User: Which surface of the alpha-ketoglutarate-dependent dioxygenase AlkB, from Gammaproteobacteria, does this 81-residue minibinder cover?

Target: MESTRPTVTMLPLTSTNEAALFHWRNWLSDFTSDQILEIATQQIAWRKDSIKMFGKTIQIPRLQNWFSESGQSYTYSRLSLPGLEYPEWMNNLSQDVKKTTQNDFNGILVNYYRNGSDSMGWHADDENSLGSKPAVASVSLGAERNFQLRHKGTKDRVNIPLSHGSLLLMCPGIQEYWQHRIAKTKDFLKPRISLTFRKLVN

Starting binder: MIEEKIKKAQKTLEFHFDKLMEYAQENYKGGFNKKSIKKYKKEIEKEMKERIKKGEEVSSEFIMIKLQKMMNKLKKEYKKQ

This is the structural model for those sequences.
Amino acid sequence: MESTRPTVTMLPLTSTNEAALFHWRNWLSDFTSDQILEIATQQIAWRKDSIKMFGKTIQIPRLQNWFSESGQSYTYSRLSLPGLEYPEWMNNLSQDVKKTTQNDFNGILVNYYRNGSDSMGWHADDENSLGSKPAVASVSLGAERNFQLRHKGTKDRVNIPLSHGSLLLMCPGIQEYWQHRIAKTKDFLKPRISLTFRKLVN
Amino acid sequence: MIEEKIKKAQKTLEFHFDKLMEYAQENYKGGFNKKSIKKYKKEIEKEMKERIKKGEEVSSEFIMIKLQKMMNKLKKEYKKQ
Repeated sequence: MESTRPTVTMLPLTSTNEAALFHWRNWLSDFTSDQILEIATQQIAWRKDSIKMFGKTIQIPRLQNWFSESGQSYTYSRLSLPGLEYPEWMNNLSQDVKKTTQNDFNGILVNYYRNGSDSMGWHADDENSLGSKPAVASVSLGAERNFQLRHKGTKDRVNIPLSHGSLLLMCPGIQEYWQHRIAKTKDFLKPRISLTFRKLVN
Repeated sequence: MIEEKIKKAQKTLEFHFDKLMEYAQENYKGGFNKKSIKKYKKEIEKEMKERIKKGEEVSSEFIMIKLQKMMNKLKKEYKKQ
């Protein structure tokens, strides 16, 4: 771990309330980041999933899978993903995320953006299984992508470049008041993997 | 054990508290009122211990939300100066 101090962005929730967004730019060394990127690319059983949107079946513009400590499934947009067991490298990474964030995350949604055409539309991580005020962390590997946040009410925008080996922590409240996305780009980009840590509640 | 749960909660509180105070030092000229900081932190600690002794969960989310509320109170006091 090279970075010991995150950048802090205070995101307004209401006119009187804010939540912190913590960003470690160089959380993993380049060496460790390269190792995890290679292992994750090769070992994860990347799924090509589809969802129903506006009465049409649309292929999700990225690959994904879901891992959980308990084997608990994760459901979003009417897609249910069975919980895969953490491989050893992922368990090690999870322990480091827990230490750095002081959060007891128990599940990881992995996303694989093959190139600039892959994307993630405006959304919040606000499924009922995450509880009322979830914290969410994300480790980024590979190509840098611009992580855009937009306030649901005011439409204020914040942009965070998520580079190779970075860690982001979205503190409680952010998912209720903000949406986020990874926009498509015509620029040539190499692949990006995100590992997004969540705490499922019973 | 109750004592282990209190130690874990205290560690989580200190970790996030310290990062928020570093942010405040950089962004609020003169800093927040030191007596208020101490008071609000003690109130959070007391609430955590009471909930743990009652067998209630004190999650990381709970602690971070309490710290968010503390920051809001400190910010309001700072603006009134």

Model: It covers a patch of strands, the loops around them and the end of a helix. The binder's first helix lies across the target's Arg5, Pro6, Val8, Met10, Phe22 and the stretch from Thr100 to Asp104. Its third helix meets the target's Asn17 to Ala19, Lys133, Pro172 and Lys199. All structures and outcomes here are computed predictions, with no measurements behind them.

User: As a first step, what does mutating the binder's lysine 19 to arginine do to binding?

Model: It strengthens predicted binding and becomes the running best. Both side chains reach from the first helix to the target's Pro6 and Phe22. Arginine keeps the charge, and its flat guanidinium group may fit better against those rings.

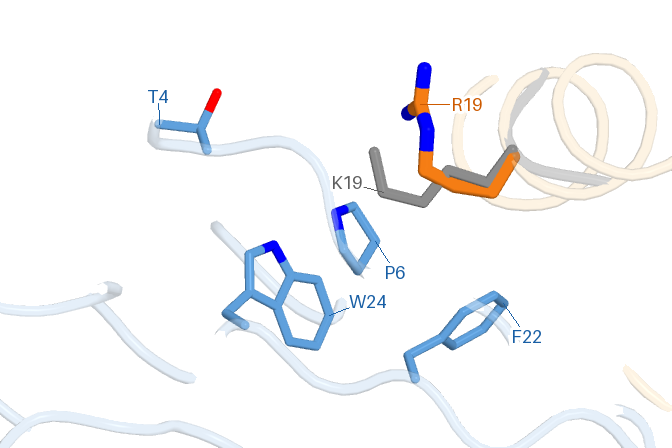
Lysine 19 to arginine, with the old side chain gray, the new one orange, and target Thr4, Pro6, Phe22 and Trp24 blue. Each close-up shows one of several predicted models, with close polar atoms joined by dashes; the text counts only contacts that most of the models share.

User: Is glutamate 22 to aspartate a neutral change as far as binding goes?

Model: Yes, it is predicted to be neutral, so glutamate stays. The shorter acid keeps the salt bridge to the target's Arg5 and also rests against it. Elsewhere, binder Gln68 gains a hydrogen bond to the backbone of target Ala20, without evident benefit.

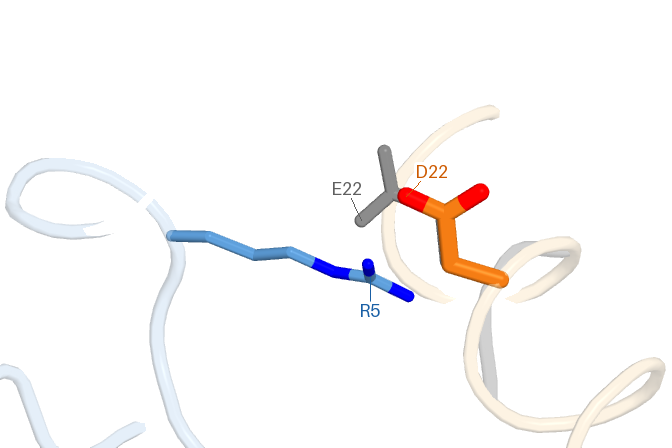
Glutamate 22 to aspartate, beside target Arg5.

User: My colleague thinks the tyrosine 23 to isoleucine variant binds more poorly than the running best. Is that true?

Model: Yes, predicted binding is far weaker, and tyrosine stays. Either residue touches the target's Val8 and Met10, but isoleucine may cover them less well than a broad ring does. The salt bridge between binder Glu61 and target Lys199 also disappears.

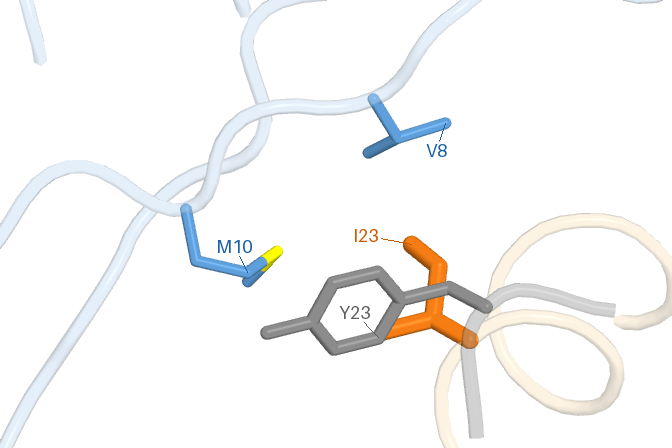
Tyrosine 23 to isoleucine, with target Val8 and Met10.

User: Would glutamine 68 to arginine make a stronger or a weaker candidate?

Model: Weaker, the predictions suggest, so it is dropped. This third-helix position keeps its hydrogen bond to the backbone of target Pro172, but trades contact with Ala19 for Leu13 and Glu18. The new positive charge lands near target Lys133, which probably repels it.

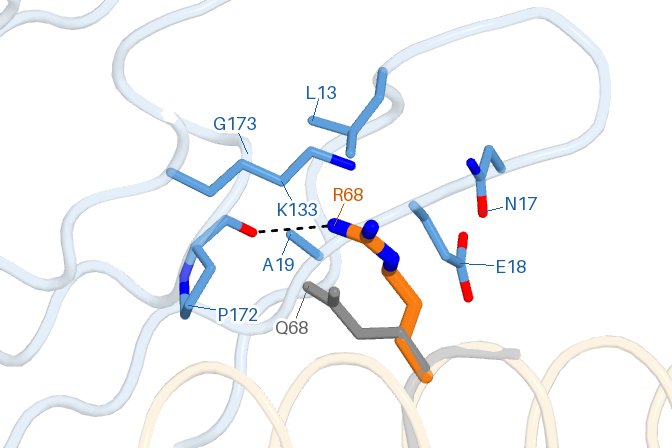
Glutamine 68 to arginine, among target Leu13, Glu18, Ala19, Lys133 and Pro172.

User: Before I put isoleucine 65 to arginine on the order sheet, does it hurt binding?

Model: Yes, binding is expected to suffer, so the running best stands. Arginine lies against the target's Lys133 and Pro172 just as isoleucine does. A positive group is plausibly a poorer neighbor for that lysine and the nonpolar proline ring.

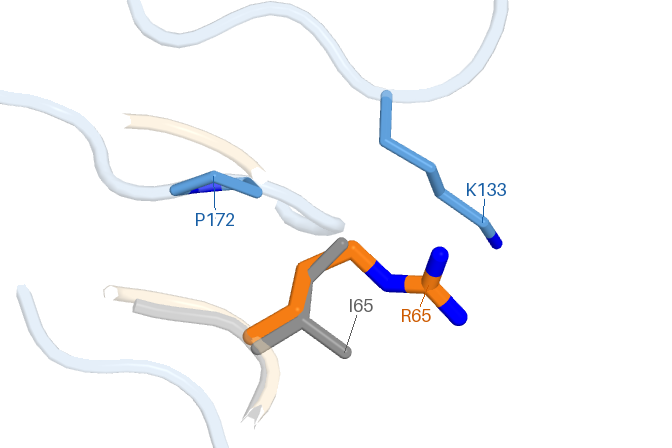
Isoleucine 65 to arginine, with target Lys133 and Pro172.

User: What does isoleucine 65 to valine do?

Model: Nothing notable; modelled binding holds steady, and isoleucine remains. Valine no longer reaches target Lys133 but still meets Pro172, suggesting that nonpolar contact with the proline is enough here.

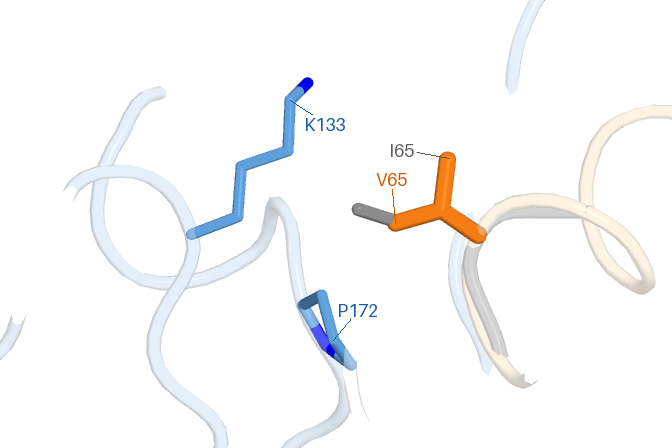
Isoleucine 65 to valine, with target Lys133 and Pro172.

User: Is lysine 75 to tyrosine a neutral mutation?

Model: No, it is predicted to be detrimental and is set aside. Lysine, late in the third helix, forms a salt bridge with the target's Glu18. Uncharged tyrosine finds no lasting partner, so the missing charge pair is the likely cost.

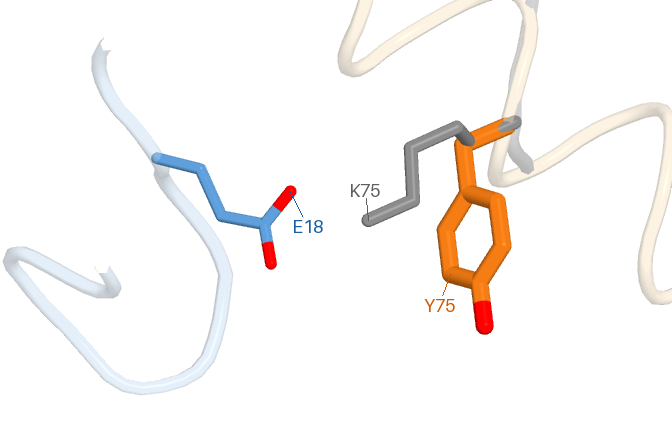
Lysine 75 to tyrosine, near target Glu18.

User: My colleague expects asparagine 72 to serine to bind more poorly than the running best. What is your opinion?

Model: It is predicted to bind more strongly, and Ser72 joins Arg19 in the running best. Asparagine hydrogen-bonds to the target's Asn17 and the backbone of Thr16, while serine keeps only the latter. Binder Gln68 also gains a bond to the backbone of target Ala20. A smaller residue may let the third helix settle better, though that same bond accompanies the neutral aspartate 22 mutation and is unlikely to be the whole explanation.

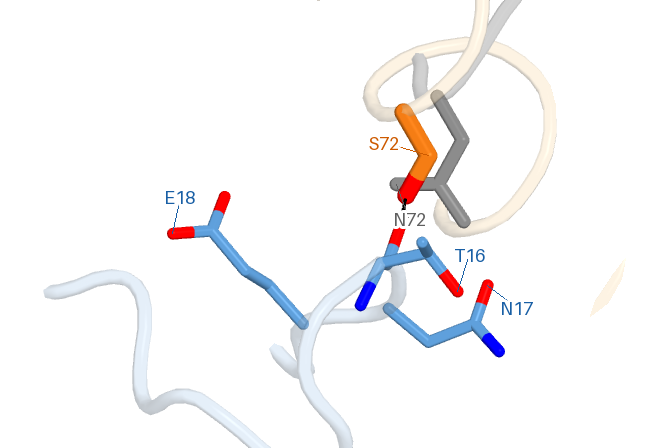
Asparagine 72 to serine, with target Thr16, Asn17 and Glu18.

User: Would the lysine 76 to arginine variant be stronger or weaker?

Model: Neither; it looks equivalent in the predictions, and lysine stays. Neither side chain makes lasting contact with the target, and the charge is unchanged.

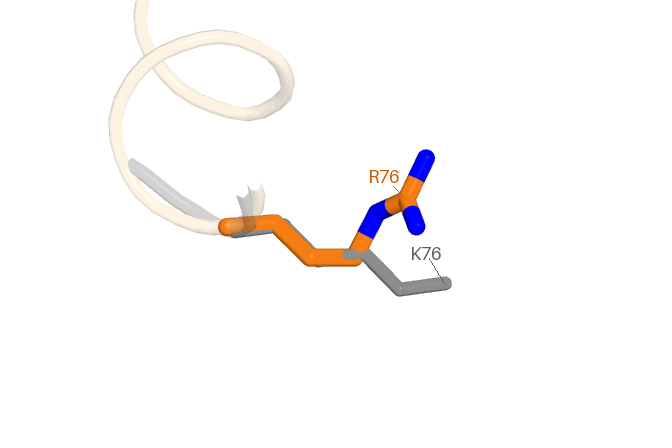
Lysine 76 to arginine, with no target residue near enough to draw.

User: Before I order serine 60 to alanine, does it hurt binding?

Model: No, it is computed to be essentially neutral, and serine is retained. At the start of the third helix, alanine still touches target Asn103 but gives up serine's hydrogen bond to the backbone of Gln102. That bond appears dispensable.

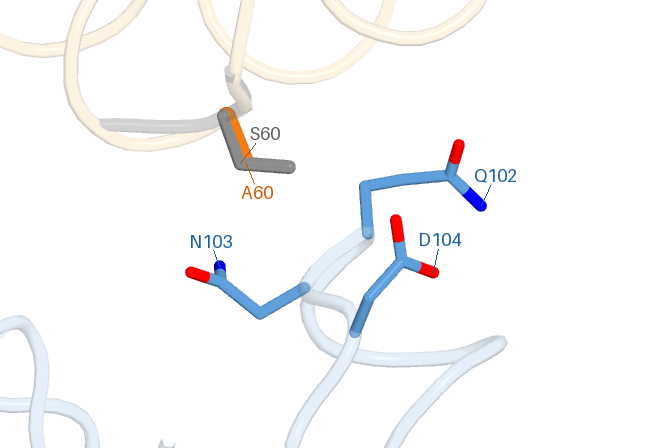
Serine 60 to alanine, beside target Gln102, Asn103 and Asp104.

User: What does histidine 16 to threonine do to binding?

Model: Predicted binding stays about level, so histidine remains. Its hydrogen bond to the backbone of target Thr101 is lost, and threonine has no steady partner. New contacts from binder Phe15 to target Phe22, and from binder Leu20 to target Met10, may compensate.

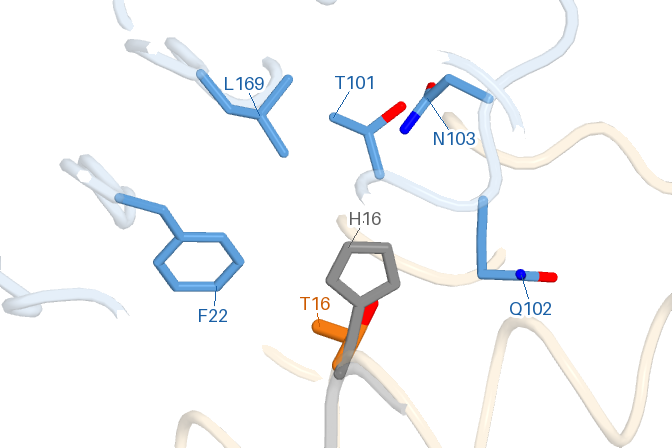
Histidine 16 to threonine, with target Phe22, Thr101, Gln102, Asn103 and Leu169.

User: Is lysine 8 to tyrosine neutral for binding?

Model: No, this step lowers predicted binding and is not kept. Lysine, early in the first helix, forms a salt bridge with the target's Asp104, whereas tyrosine makes no stable contact. As at binder position 75, a ring seems a poor substitute for a complementary charge.

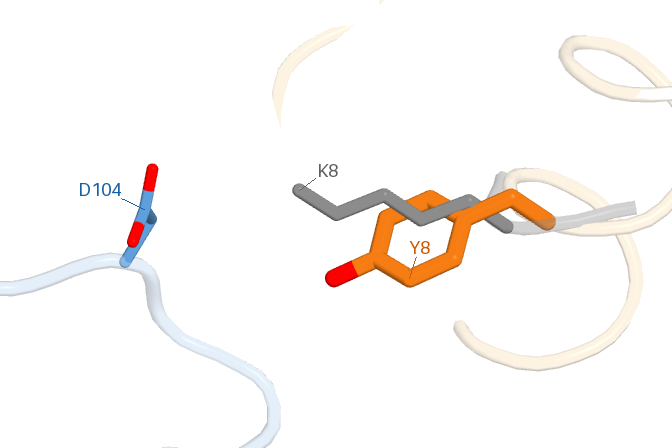
Lysine 8 to tyrosine, near target Asp104.

User: Does glutamate 22 to glutamine bind more poorly than the running best, as my colleague thinks?

Model: No, computed binding is comparable, and glutamate stays. Glutamine still lies against target Arg5 without the salt bridge, so this particular charge pair seems to matter little. Binder Met64 also picks up contact with target Phe22, which could offset a loss.

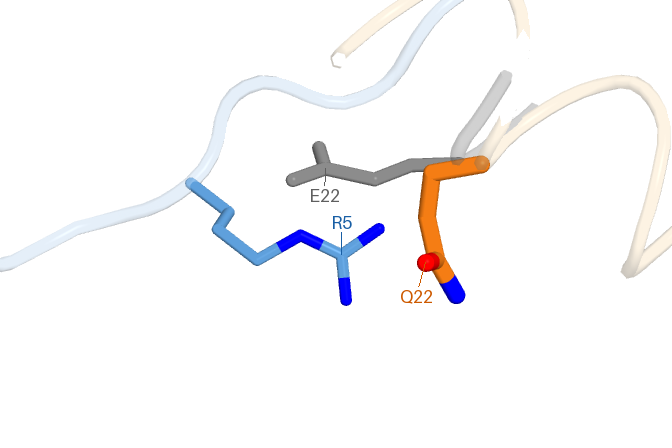
Glutamate 22 to glutamine, beside target Arg5.

User: Would leucine 20 to isoleucine give a stronger or a weaker candidate?

Model: A weaker one, by prediction, so leucine stays. Leucine rests against the target's Phe22, and isoleucine, which branches closer to the backbone, loses that contact. The third helix is affected too: binder Gln68 loses its bond to target Ala20, while binder Glu61 meets target Pro134 and binder Ser72 bonds to target Asn17. With size unchanged, shape is the likely cause.

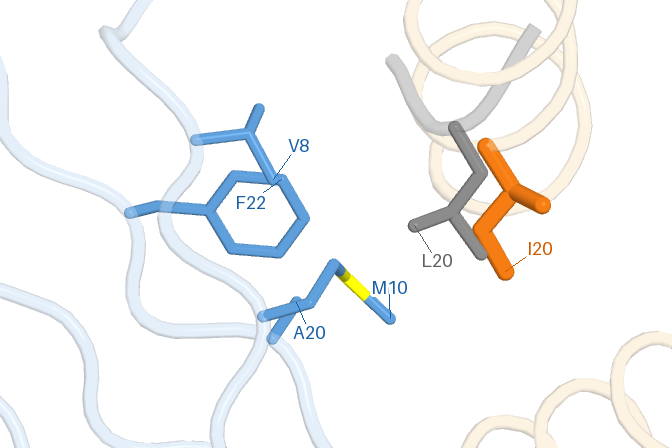
Leucine 20 to isoleucine, with target Val8, Met10, Ala20 and Phe22.

User: Before methionine 64 to isoleucine goes on the order sheet, does it hurt binding?

Model: No, it is expected to be essentially neutral, and methionine remains. Both nestle against the target's Cys171 and Pro172, and binder Leu20 gains contact with target Met10. This site seems to accept either hydrophobic shape.

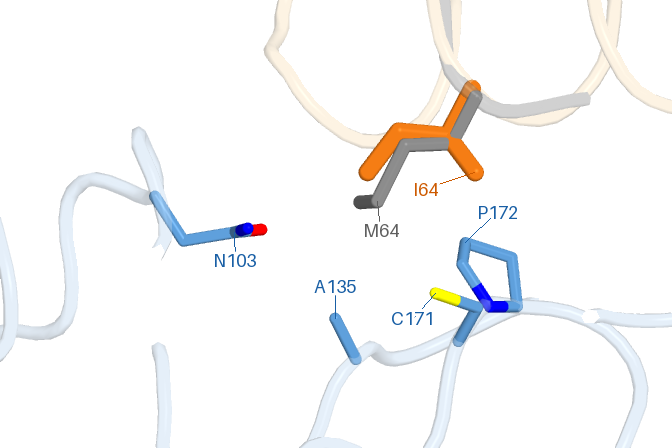
Methionine 64 to isoleucine, with target Asn103, Ala135, Cys171 and Pro172.

User: What does phenylalanine 15 to leucine do to binding?

Model: It strengthens modelled binding, and Leu15 enters the running best. Phenylalanine touches the target's Thr100 and Gln102, and leucine only Gln102. However, binder Arg19, a helical turn away, now reaches target Trp24 and hydrogen-bonds to the backbone of Thr100, so removing the ring may give it room. Binder Ser60 also moves its hydrogen bond from the target's Gln102 backbone to Asn103.

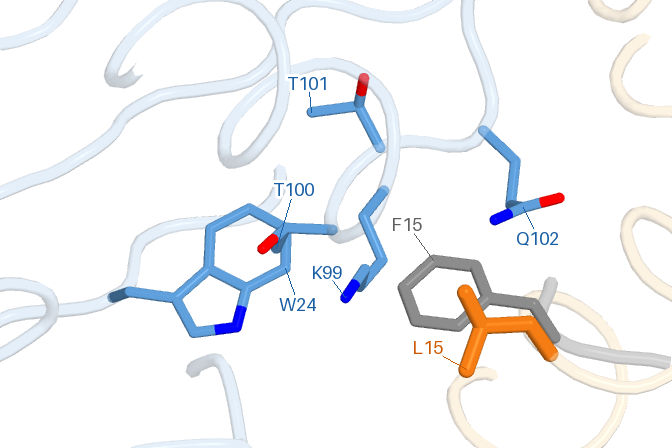
Phenylalanine 15 to leucine, with target Trp24 and Lys99 to Gln102.

User: Is tyrosine 78 to lysine a neutral change?

Model: Yes, neutral in the predictions, and the running best is unchanged. Near the end of the third helix, neither residue steadily engages the target, which probably explains the tolerance.

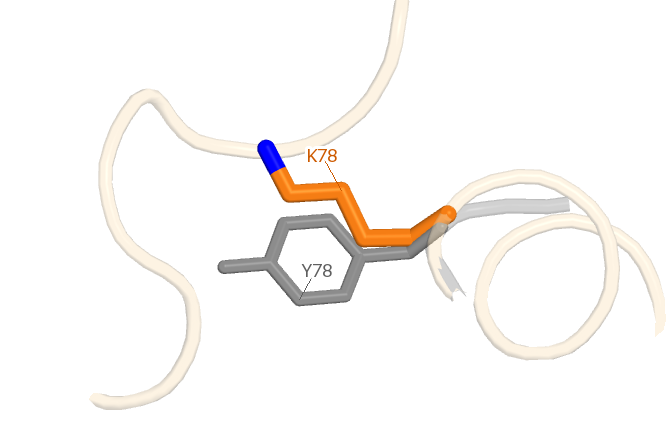
Tyrosine 78 to lysine, with no target residue close enough to show.

User: My colleague suspects that glutamine 68 to isoleucine binds more poorly than the running best. Do you agree?

Model: Yes, predicted binding is much poorer, and glutamine stays. Its amide hydrogen-bonds to the target backbone at Ala20 and Pro172. Isoleucine keeps contact with Ala19 and touches Ala20, but its side chain cannot form those bonds, which likely leaves backbone groups unsatisfied. Binder Ser72 also loses its bond to target Thr16, although binder Ser60 regains its bond to target Gln102.

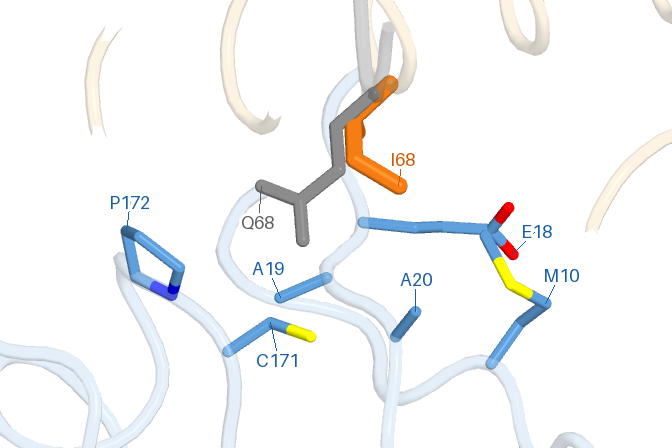
Glutamine 68 to isoleucine, among target Ala19, Ala20, Cys171 and Pro172.

User: Which design is the best overall?

Model: The one combining lysine 19 to arginine, asparagine 72 to serine and phenylalanine 15 to leucine. It is predicted to bind far better than the starting design, and its interface is modelled with confidence.

Final binder: MIEEKIKKAQKTLELHFDRLMEYAQENYKGGFNKKSIKKYKKEIEKEMKERIKKGEEVSSEFIMIKLQKMMSKLKKEYKKQ

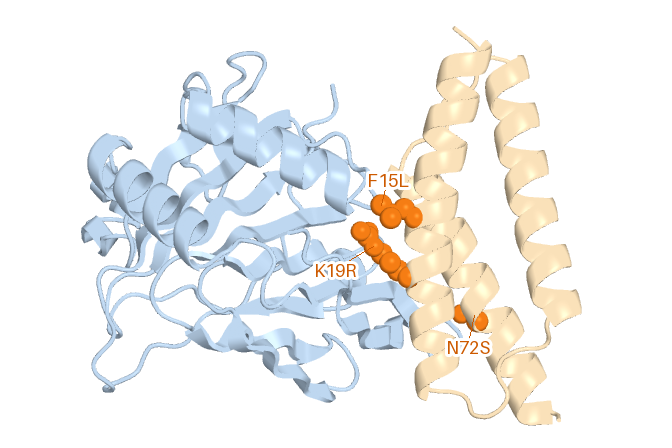
The whole final complex, with the target pale blue, the binder pale orange, and the changed side chains Leu15, Arg19 and Ser72 as orange spheres.

User: What does this target want from a binder?

Model: On the binder's first helix, the predictions favor an aromatic Tyr23 over the target's Val8 and Met10, and Leu20 against its Phe22. They favor Arg19 along the target's Pro6, Phe22 and Trp24, with leucine rather than phenylalanine nearby at binder position 15.

On the third helix, they favor Gln68, whose amide bonds to the target backbone, a small polar Ser72 by target Thr16, and hydrophobic residues at 64 and 65 around target Pro172. Toward the edges, they favor positive charges at binder positions 8 and 75, facing the target's Asp104 and Glu18 respectively.

Binder positions 16, 22, 60, 76 and 78 tolerate the mutations tried, so not every modelled hydrogen bond or salt bridge is essential. The predictions argue against arginine at 65 or 68 near target Lys133, tyrosine in place of the lysines at 8 and 75, and isoleucine at 20 or, above all, at 23 or 68.